This report follows a designed minibinder of 81 residues against a TIGR02646 family protein from Flavobacteriaceae.

Target sequence: MRFIRKNQIEPQLLTNLKQRLIAEGKKFSFKELINPDKNDFREILISEQKYLCCYCEQEIENHSLRVVLEHFLPQSKFKVQELDYFNLHLSCTHSNKHCDTVKSDELIVNLLLHPDCASFFKYMPTGEILPNTHEYRSFSDFKANIASLQIRFQAVVHLITVLDLNNLQLVSERKKTFDDLIRVKDTQFDTLDKIEDYLEKENAKANSSRFPSLVEYLLNKQKTKV

Starting binder sequence: MKTPQQLYRHQGLPMDEQVVQMLVLKFAGEELTPEEFKKLYERAKKVVKKNPKVNFGPFKNLEEFEKFLEKQEKKIKKKEK

In silico complex, binder last:
Amino acid sequence: MRFIRKNQIEPQLLTNLKQRLIAEGKKFSFKELINPDKNDFREILISEQKYLCCYCEQEIENHSLRVVLEHFLPQSKFKVQELDYFNLHLSCTHSNKHCDTVKSDELIVNLLLHPDCASFFKYMPTGEILPNTHEYRSFSDFKANIASLQIRFQAVVHLITVLDLNNLQLVSERKKTFDDLIRVKDTQFDTLDKIEDYLEKENAKANSSRFPSLVEYLLNKQKTKV
Amino acid sequence: MKTPQQLYRHQGLPMDEQVVQMLVLKFAGEELTPEEFKKLYERAKKVVKKNPKVNFGPFKNLEEFEKFLEKQEKKIKKKEK
């Protein structure tokens, strides 16, 4: 999970929609955004996220059946914010078992707008995602000992729990990416220059390969060994 | 003065401060004026600063959250003497 850089000014299509709704005496609702503007807005959001789910970083596409509009502040509790660009992202619908589909109206710490978001997570050979602190080596141990953690990592444990980011399917898919990198680490990533070139090329892509935060975590660790 | 929603969007807040913001939003919602929200937020920030491992348990409502803060503030004053 990593920082999502948003524009400082909302897309003009949202400004135009809000102005129209005010002029018509209608309340703000995303239902009032119709095609092609709805598709264009999804393209803006998905491009910001390099075609990845905002939470689990699985690959997504601009298709109404393949993504859900994520209201980070839940729509049921914060109705005034329905058309707030800074509250809106795209999440996957792939399994209906994690990310937005299980978050419901729970409130989590807003790491998506935190520049250091990726620094709060570590990735294990098991495929688990954990708080980036050395105290424990499994998610079950982090949960069992949450009261011993600093409040910032209590909030990370809560976030991983609410989004079910250690769902068995996600763990299995991250493990595949983990194992693929380990297989080639001593041949394709045996020098600092090779690692930096690979990361630079991946970061320049408009469409990211899945789990870039896991890849970056492992390659940054590899840098300390070469 | 920033509204609760404007504070929530603020990029670059220290993580402990973002957690405090989330907790105040959770228990106060949009019920507070910006001034009331800021006061509650600043009180909770001081508690977290003095005890970074403080556990914010489940609370039913704002009243229980404020009682918890009062209890923590008493502990801080006692230790400073």

The starting design lays its first helix and the loops on either side of it against two target regions: the loops around F72–D84 and L107–H114, and the helical surface around A147–A155. At the N-terminal end, binder Y8 packs on target F72 and L73, and R9 forms a salt bridge with D84. Along the helix, M15 sits among V109, L111, F120 and R152, D16 pairs with R152, and V19 and M22 continue the nonpolar face. A later loop, P52 to F56, follows the target from A147 to I151.

Structures and outcomes alike are a computer model's view of this interface, not laboratory results, and whether any design really binds is unknown. Each design below edits the reference, meaning the best design so far, and replaces it only if predicted to be better.

## Design 1: Y8W and D16E

Y8W and D16E together likely disfavor complex formation, by a plain margin, so the reference stays as it was. In the N-terminal loop, W8 still packs on target F72 and L73 and adds N110, but the backbone H-bond that Y8 makes to N110 is gone. On helix 1, E16 keeps both the salt bridge with R152 and the packing on I151. The larger ring at position 8 may fit less well, though the two edits cannot be separated.

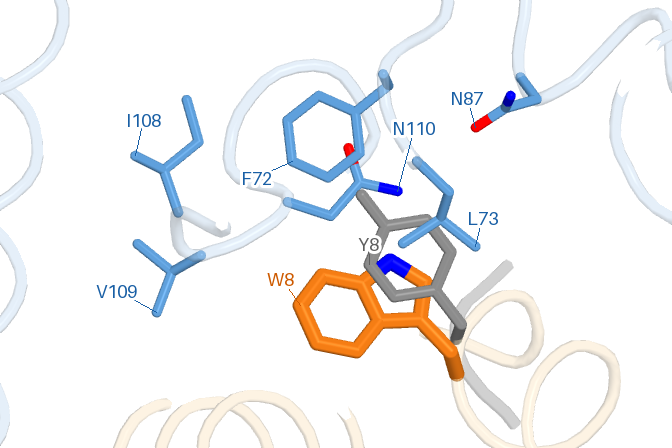
Close-up of Y8W, with the old side chain gray, the new one orange and target residues including F72, L73 and N110 blue. Throughout, dashed lines are the polar contacts of just the one model drawn; the text goes by what most predictions agree on, which may be fewer bonds.

## Design 2: Y8K

Where Y8K is made, this binder's predicted affinity slips by a wide margin, and the reference keeps Y8. The tyrosine packs on target F72 and L73 and holds a backbone H-bond to N110; the lysine has no steady contact with the target at all. A likely reason is that a charged, flexible chain is a poor substitute for an aromatic ring beside phenylalanine and leucine.

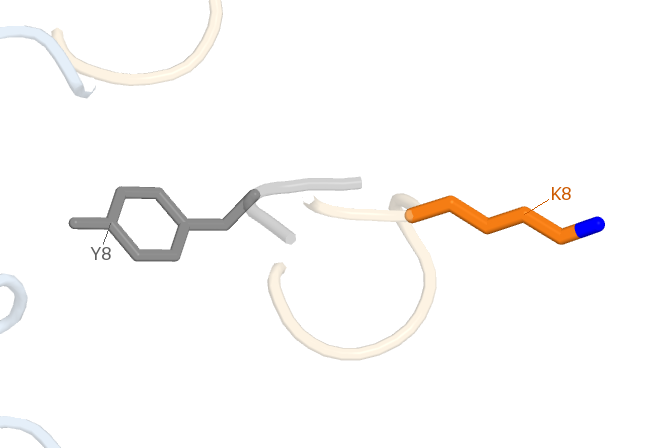
Close-up of Y8K, with the old binder laid onto the new pose and no target residue close enough to be drawn.

## Design 3: M15W

The binder is changed by M15W, on helix 1. What follows for binding is a predicted impairment, plain in size, and M15 is retained. W15 keeps every target neighbor of the methionine (V109, L111, F120 and R152) and reaches A155 and V156 as well. Elsewhere, however, R9 loses its salt bridge with D84 and L13 its backbone H-bond to H114. The tryptophan is probably too bulky for this site, gaining its own contacts at the expense of others.

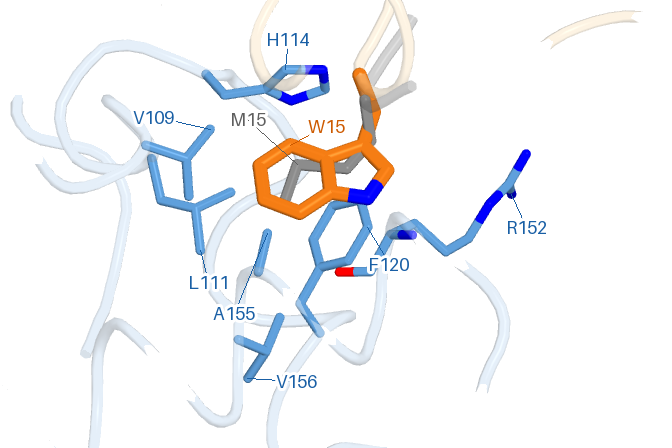
Close-up of M15W among target residues including V109, L111, F120, R152, A155 and V156.

## Design 4: G12L

G12L likely disfavors complex formation, and strongly; the reference is unchanged. G12 lies in the loop before helix 1, where it only grazes target P115. L12 packs on that proline properly, yet Q11 loses L113 and K53 loses L149. A plausible reading is that a large side chain is awkward where glycine has none, so a new nonpolar contact does not pay for itself.

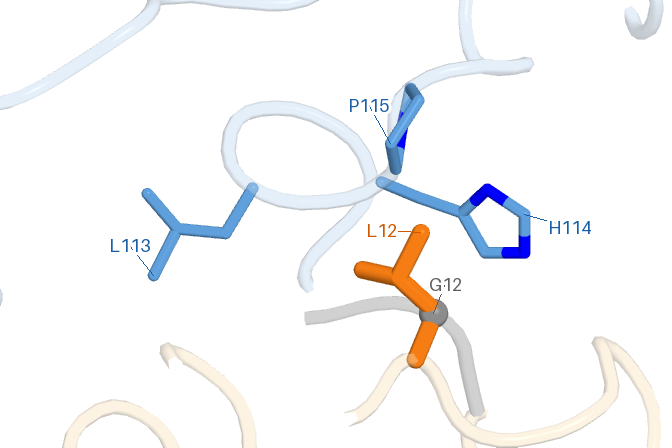
Close-up of G12L near target residues L113, H114 and P115.

## Design 5: Q11M and F56L

Where Q11M and F56L are made together, this binder's affinity is predicted to slip a long way, and neither edit is kept. M11, in the loop before helix 1, still packs on target L113 but no longer on F3. L56, in the later loop, still packs on I151, as the phenylalanine does. Q18 and K53 also lose contacts, with H114 and L149. These changes look too modest to explain so large a drop, and the pair leaves the blame unassigned.

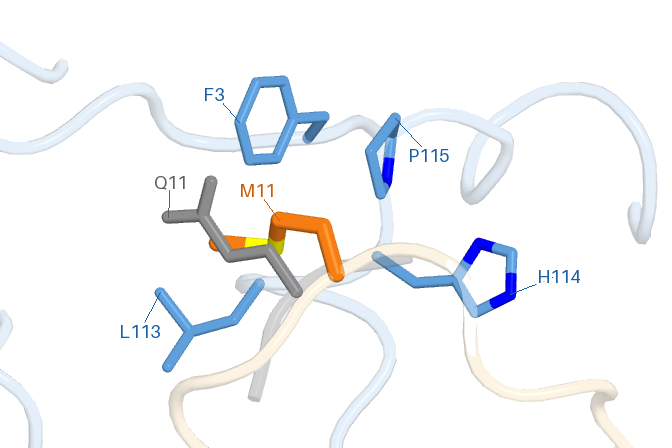
Close-up of Q11M near target residues F3, L113, H114 and P115.

## Design 6: L32I and K53Y

The binder is changed by L32I and K53Y. What follows for binding is a predicted enhancement, plain in size, and both edits are carried forward into a new reference. Residue 32 lies in a loop without steady target contact before or after. At position 53, the lysine's H-bond to the backbone of S148 is lost, but Y53 packs on the same residues, S148, L149 and Q150. Nearby, the side chain of N55 now H-bonds to the backbone of A147. An aromatic ring may suit L149 better than a charged chain does, though the edits are not tested apart.

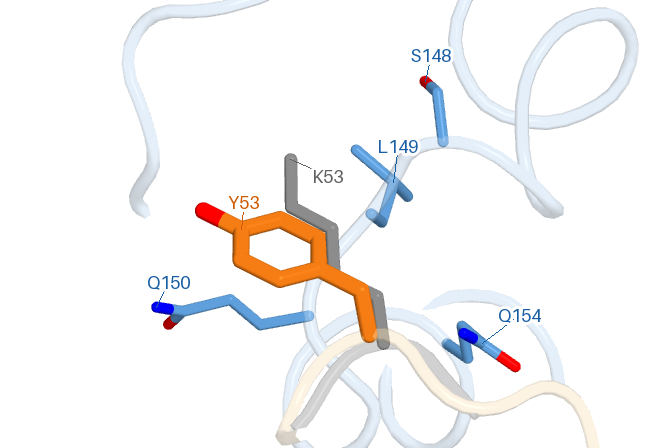
Close-up of K53Y near target residues S148, L149, Q150 and Q154.

## Design 7: M15L and Y53K

M15L and Y53K together likely disfavor complex formation by a large margin, so M15 and Y53 both stay. L15 holds on to target L111, F120 and R152 but gives up V109. K53 regains the H-bond to the backbone of S148 while losing its packing on L149, and N55 lets go of A147 entirely. Leucine is shorter than methionine, which could account for the missing V109 contact, but this design alone cannot say which edit does the harm.

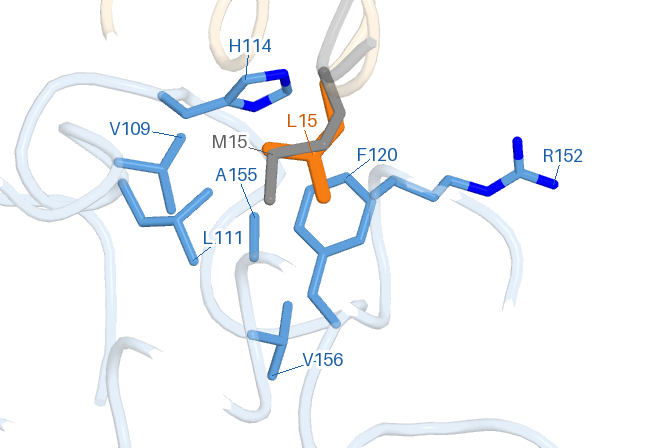
Close-up of M15L near target residues including V109, L111, F120 and R152.

## Design 8: Y8D and N55D

Where Y8D and N55D are made, this binder's predicted affinity slips severely, and the reference stands. In that reference, Y8 packs on target F72 and L73 and its side chain H-bonds to the backbone of I108, while N55 packs on A147 and H-bonds to its backbone. With both aspartates in place, the model no longer settles on a trustworthy placement, so no new contacts can be read. Aspartate is small and charged, and probably cannot replace the tyrosine's ring beside nonpolar residues.

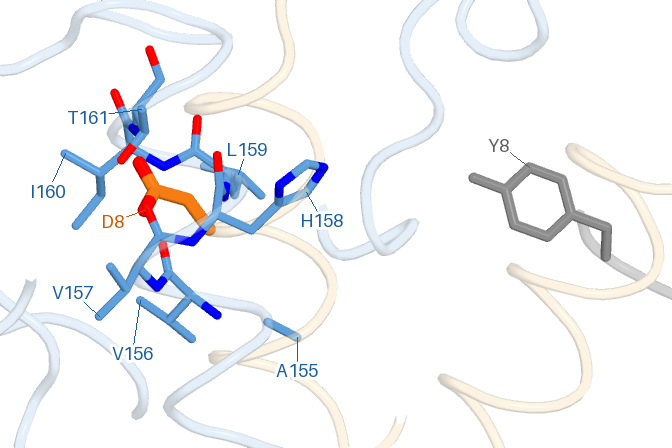
Close-up of Y8D, with the variant laid onto the earlier design's pose and target residues A155 to T161 drawn.

## Design 9: V48I

The binder is changed by V48I, on helix 2. What follows for binding is a predicted impairment of plain size, and V48 remains. Both side chains pack on target I151, so the direct contact survives. The losses fall nearby: D16 no longer packs on I151 or R152, and N55 drops its H-bond to the backbone of A147. Isoleucine is slightly larger than valine, and there may be little room for the extra bulk.

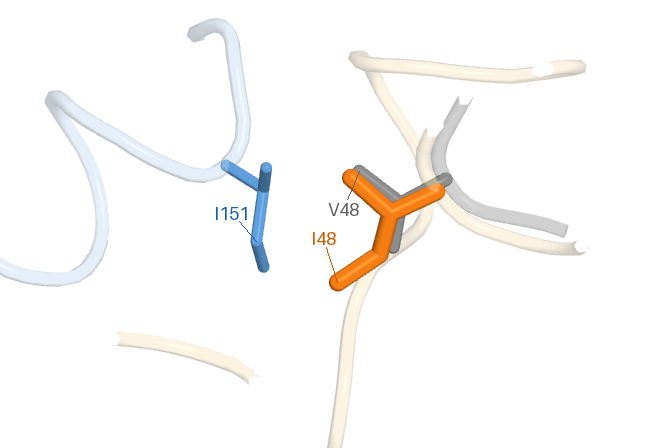
Close-up of V48I against target residue I151.

## Design 10: R9K and N55L

R9K and N55L together likely favor complex formation, by a plain margin, and both enter the new reference. K9 gives up the arginine's salt bridge with target D84 and has no steady contact, but the neighboring H10 now H-bonds to D84 and packs on F86. Q5 also gains a backbone H-bond to Q81. L55 loses the asparagine's H-bond to the backbone of A147 yet still packs on that residue. A nonpolar side chain plausibly suits an alanine, though the benefit belongs to the pair.

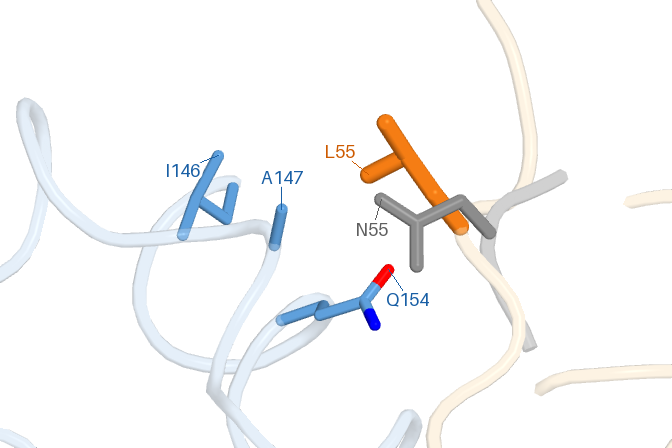
Close-up of N55L near target residues I146, A147 and Q154.

## Design 11: P14N and V54Y

Where P14N and V54Y are made, this binder's affinity is predicted to slip by a large margin, and neither is adopted. P14 only brushes target H114, and N14 has no steady contact. V54 contributes a backbone H-bond to Q154; Y54 packs on I146 instead, and that H-bond disappears. So do the H-bond from Y53 to Q150 and the packing of F56 on I151. The bulkier residue at 54 may push this loop out of place, but P14N could share the blame.

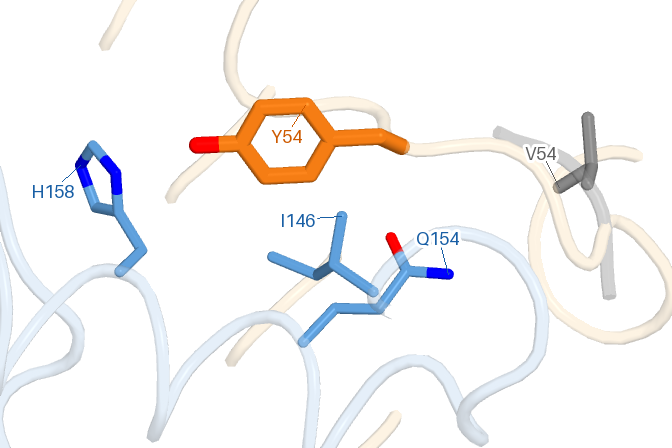
Close-up of V54Y, with the old binder laid onto the new pose and target residues I146, Q154 and H158 drawn.

## Design 12: L23R and V54H

The binder is changed by L23R and V54H. What follows for binding is a large predicted impairment, and the reference is kept. L23, on helix 1, lies at the edge of target I151, and R23 finds no steady partner. H54 merely grazes I151, and as with tyrosine at this position, the backbone H-bond to Q154 and the H-bond from Y53 to Q150 are lost. Both replacements at 54 are larger than valine, which may be what disturbs the loop, but a charge at 23 could also contribute.

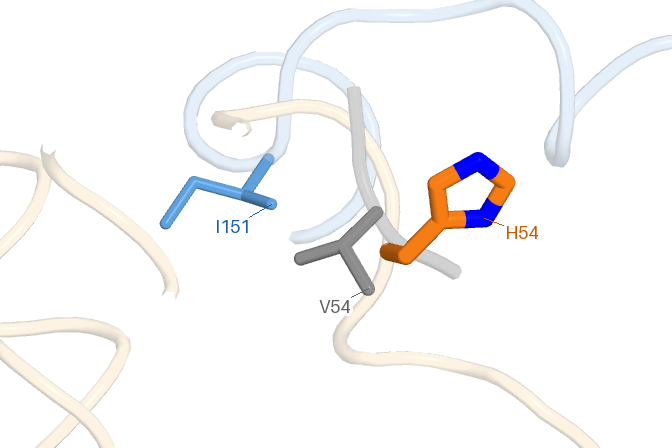
Close-up of V54H near target residue I151.

## Design 13: Y53K and L55N

Y53K and L55N, which restore the starting residues at both positions, likely disfavor complex formation by a plain margin; Y53 and L55 stay. K53 still packs on target L149 and Q150 but loses the tyrosine's H-bond to Q150. N55 packs on A147, as leucine does, and D16 regains packing on R152. The missing H-bond is the clearest loss, and the result fits the earlier gains at these positions without dividing the credit.

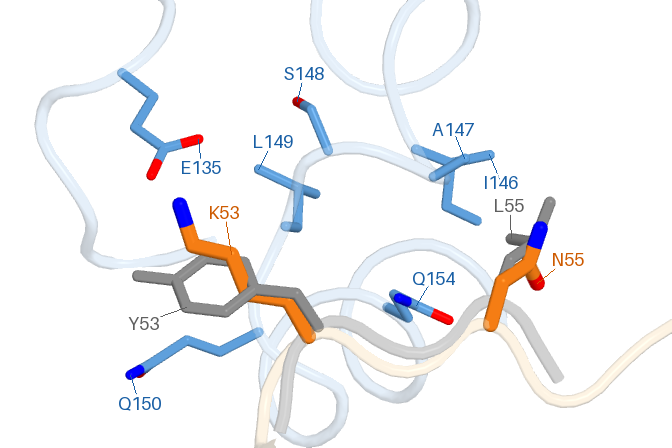
Close-up of Y53K and L55N near target residues including A147, S148, L149, Q150 and Q154.

## Design 14: M15L

Where M15L is made on its own, this binder's predicted affinity slips by a wide margin, and M15 is kept. The only contact change is the loss of target V109; L111, F120 and R152 are still packed. Here the leucine alone is responsible. Since the larger tryptophan is also predicted to be worse, this site appears to fit methionine's length and slimness closely, although one lost contact hardly explains so large a drop.

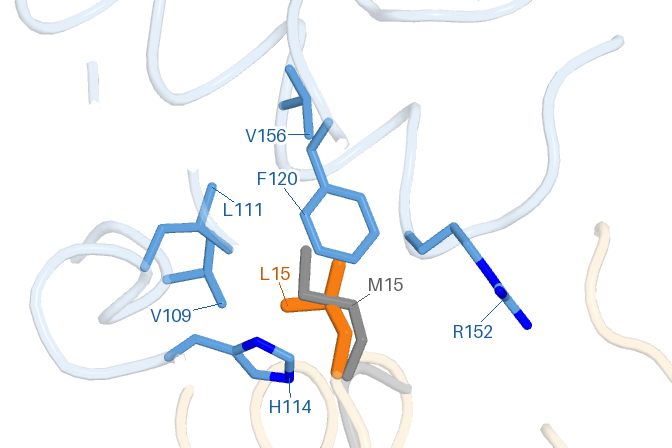
Close-up of M15L near target residues including V109, L111, F120 and R152.

## Design 15: D16M and Q18S

The binder is changed by D16M and Q18S, both on helix 1. What follows for binding is a large predicted impairment, and the reference is unchanged. D16 packs on target I151 and forms a salt bridge with R152, while Q18 packs on V109. With both edits, the model offers no placement firm enough to read contacts from. Methionine has no charge to pair with the arginine, a probable part of the loss, but the share due to Q18S is unknown.

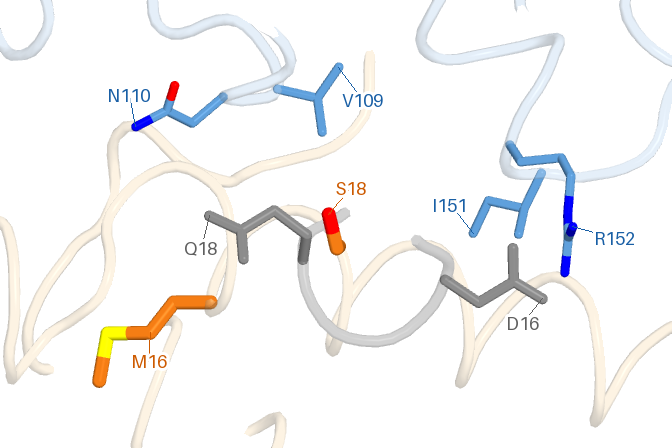
Close-up of D16M and Q18S, with the variant laid onto the earlier design's pose and target residues V109, N110, I151 and R152 drawn.

## Design 16: F56R

F56R likely disfavors complex formation, and strongly, so F56 stays. The phenylalanine, in the loop after helix 2, packs on target I151. R56 leaves that residue and only skims Q154, while V54 loses its backbone H-bond to Q154. A positively charged side chain is probably a poor match for the nonpolar isoleucine.

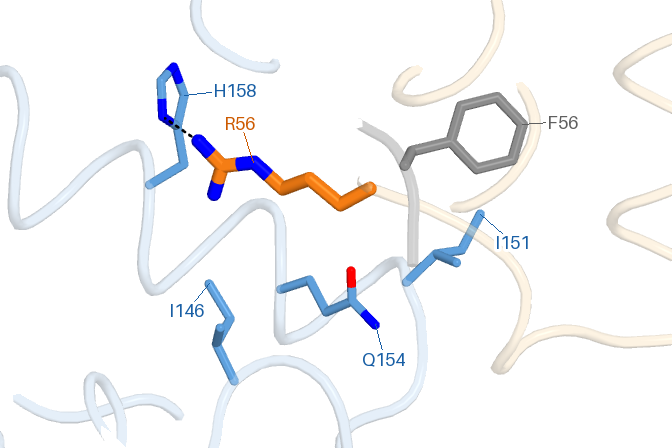
Close-up of F56R near target residues I146, I151, Q154 and H158.

## Design 17: L25F

Where L25F is made, this binder's predicted affinity climbs by a plain margin, and the edit is carried forward. Both side chains, on helix 1, pack on target F78. With F25 in place, the side chain of Q5 also H-bonds to the backbone of K77 and L23 packs on I151, while L55 loses A147. An aromatic residue plausibly makes a better partner for F78 than leucine does.

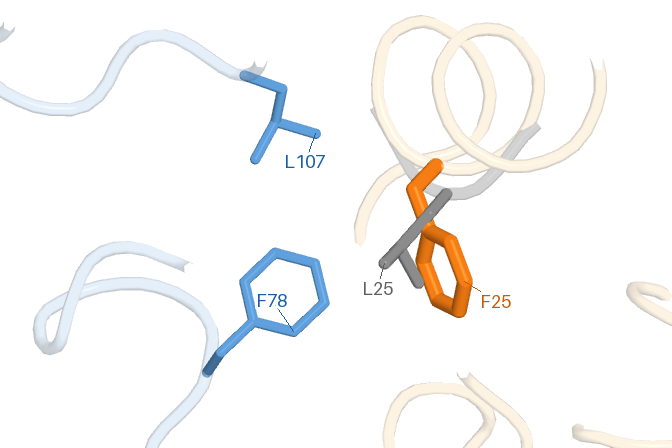
Close-up of L25F near target residues F78 and L107.

## The final design

The last reference is the best design overall, predicted to be far better than the start, with a confidently modelled interface. It carries R9K, L25F, L32I, K53Y and N55L.

Final binder sequence: MKTPQQLYKHQGLPMDEQVVQMLVFKFAGEEITPEEFKKLYERAKKVVKKNPYVLFGPFKNLEEFEKFLEKQEKKIKKKEK

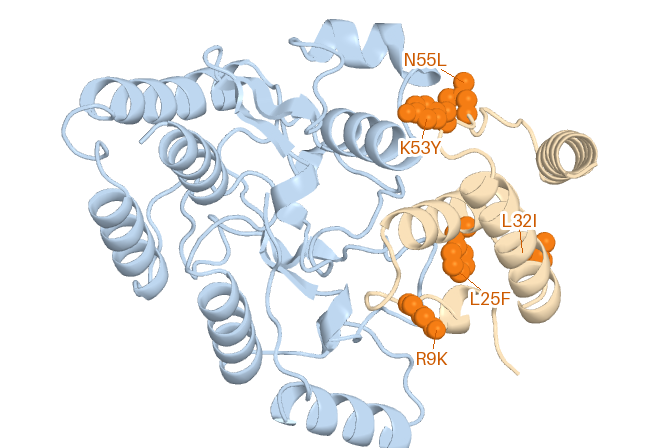
The whole final complex, with the target pale blue, the binder pale orange and the side chains that differ from the start shown as orange spheres.

## What this target wants from a binder

The predictions favor a nonpolar helix face with one well-placed negative charge. M15 is the most sharply defined position: against V109, L111, F120 and R152, both a bulkier tryptophan and a shorter leucine are predicted to be worse. V19 and M22 extend this face in the model but are never varied. D16 pairs with R152, and keeping an acid there looks sensible, though both edits at 16 come with others. At 25, an aromatic residue facing F78 is favored over leucine.

Before the helix, position 8 wants an aromatic side chain near F72 and L73. Lysine alone is strongly disfavored, and tyrosine is the best residue tried. G12 is best left small.

In the later loop, F56 should stay nonpolar and, on the evidence so far, aromatic against I151; arginine is clearly disfavored, while the case against leucine is clouded by a second edit. V48 is preferred over isoleucine. Tyrosine at 53 and leucine at 55 appear in the better designs, but always alongside other changes. V54 is best left alone, since both larger replacements lose its backbone H-bond to Q154, again in paired edits.

What to avoid is charge facing the nonpolar patches, and bulk added for the sake of one more contact: W15 and L12 both gain target contacts and are still predicted to bind less well.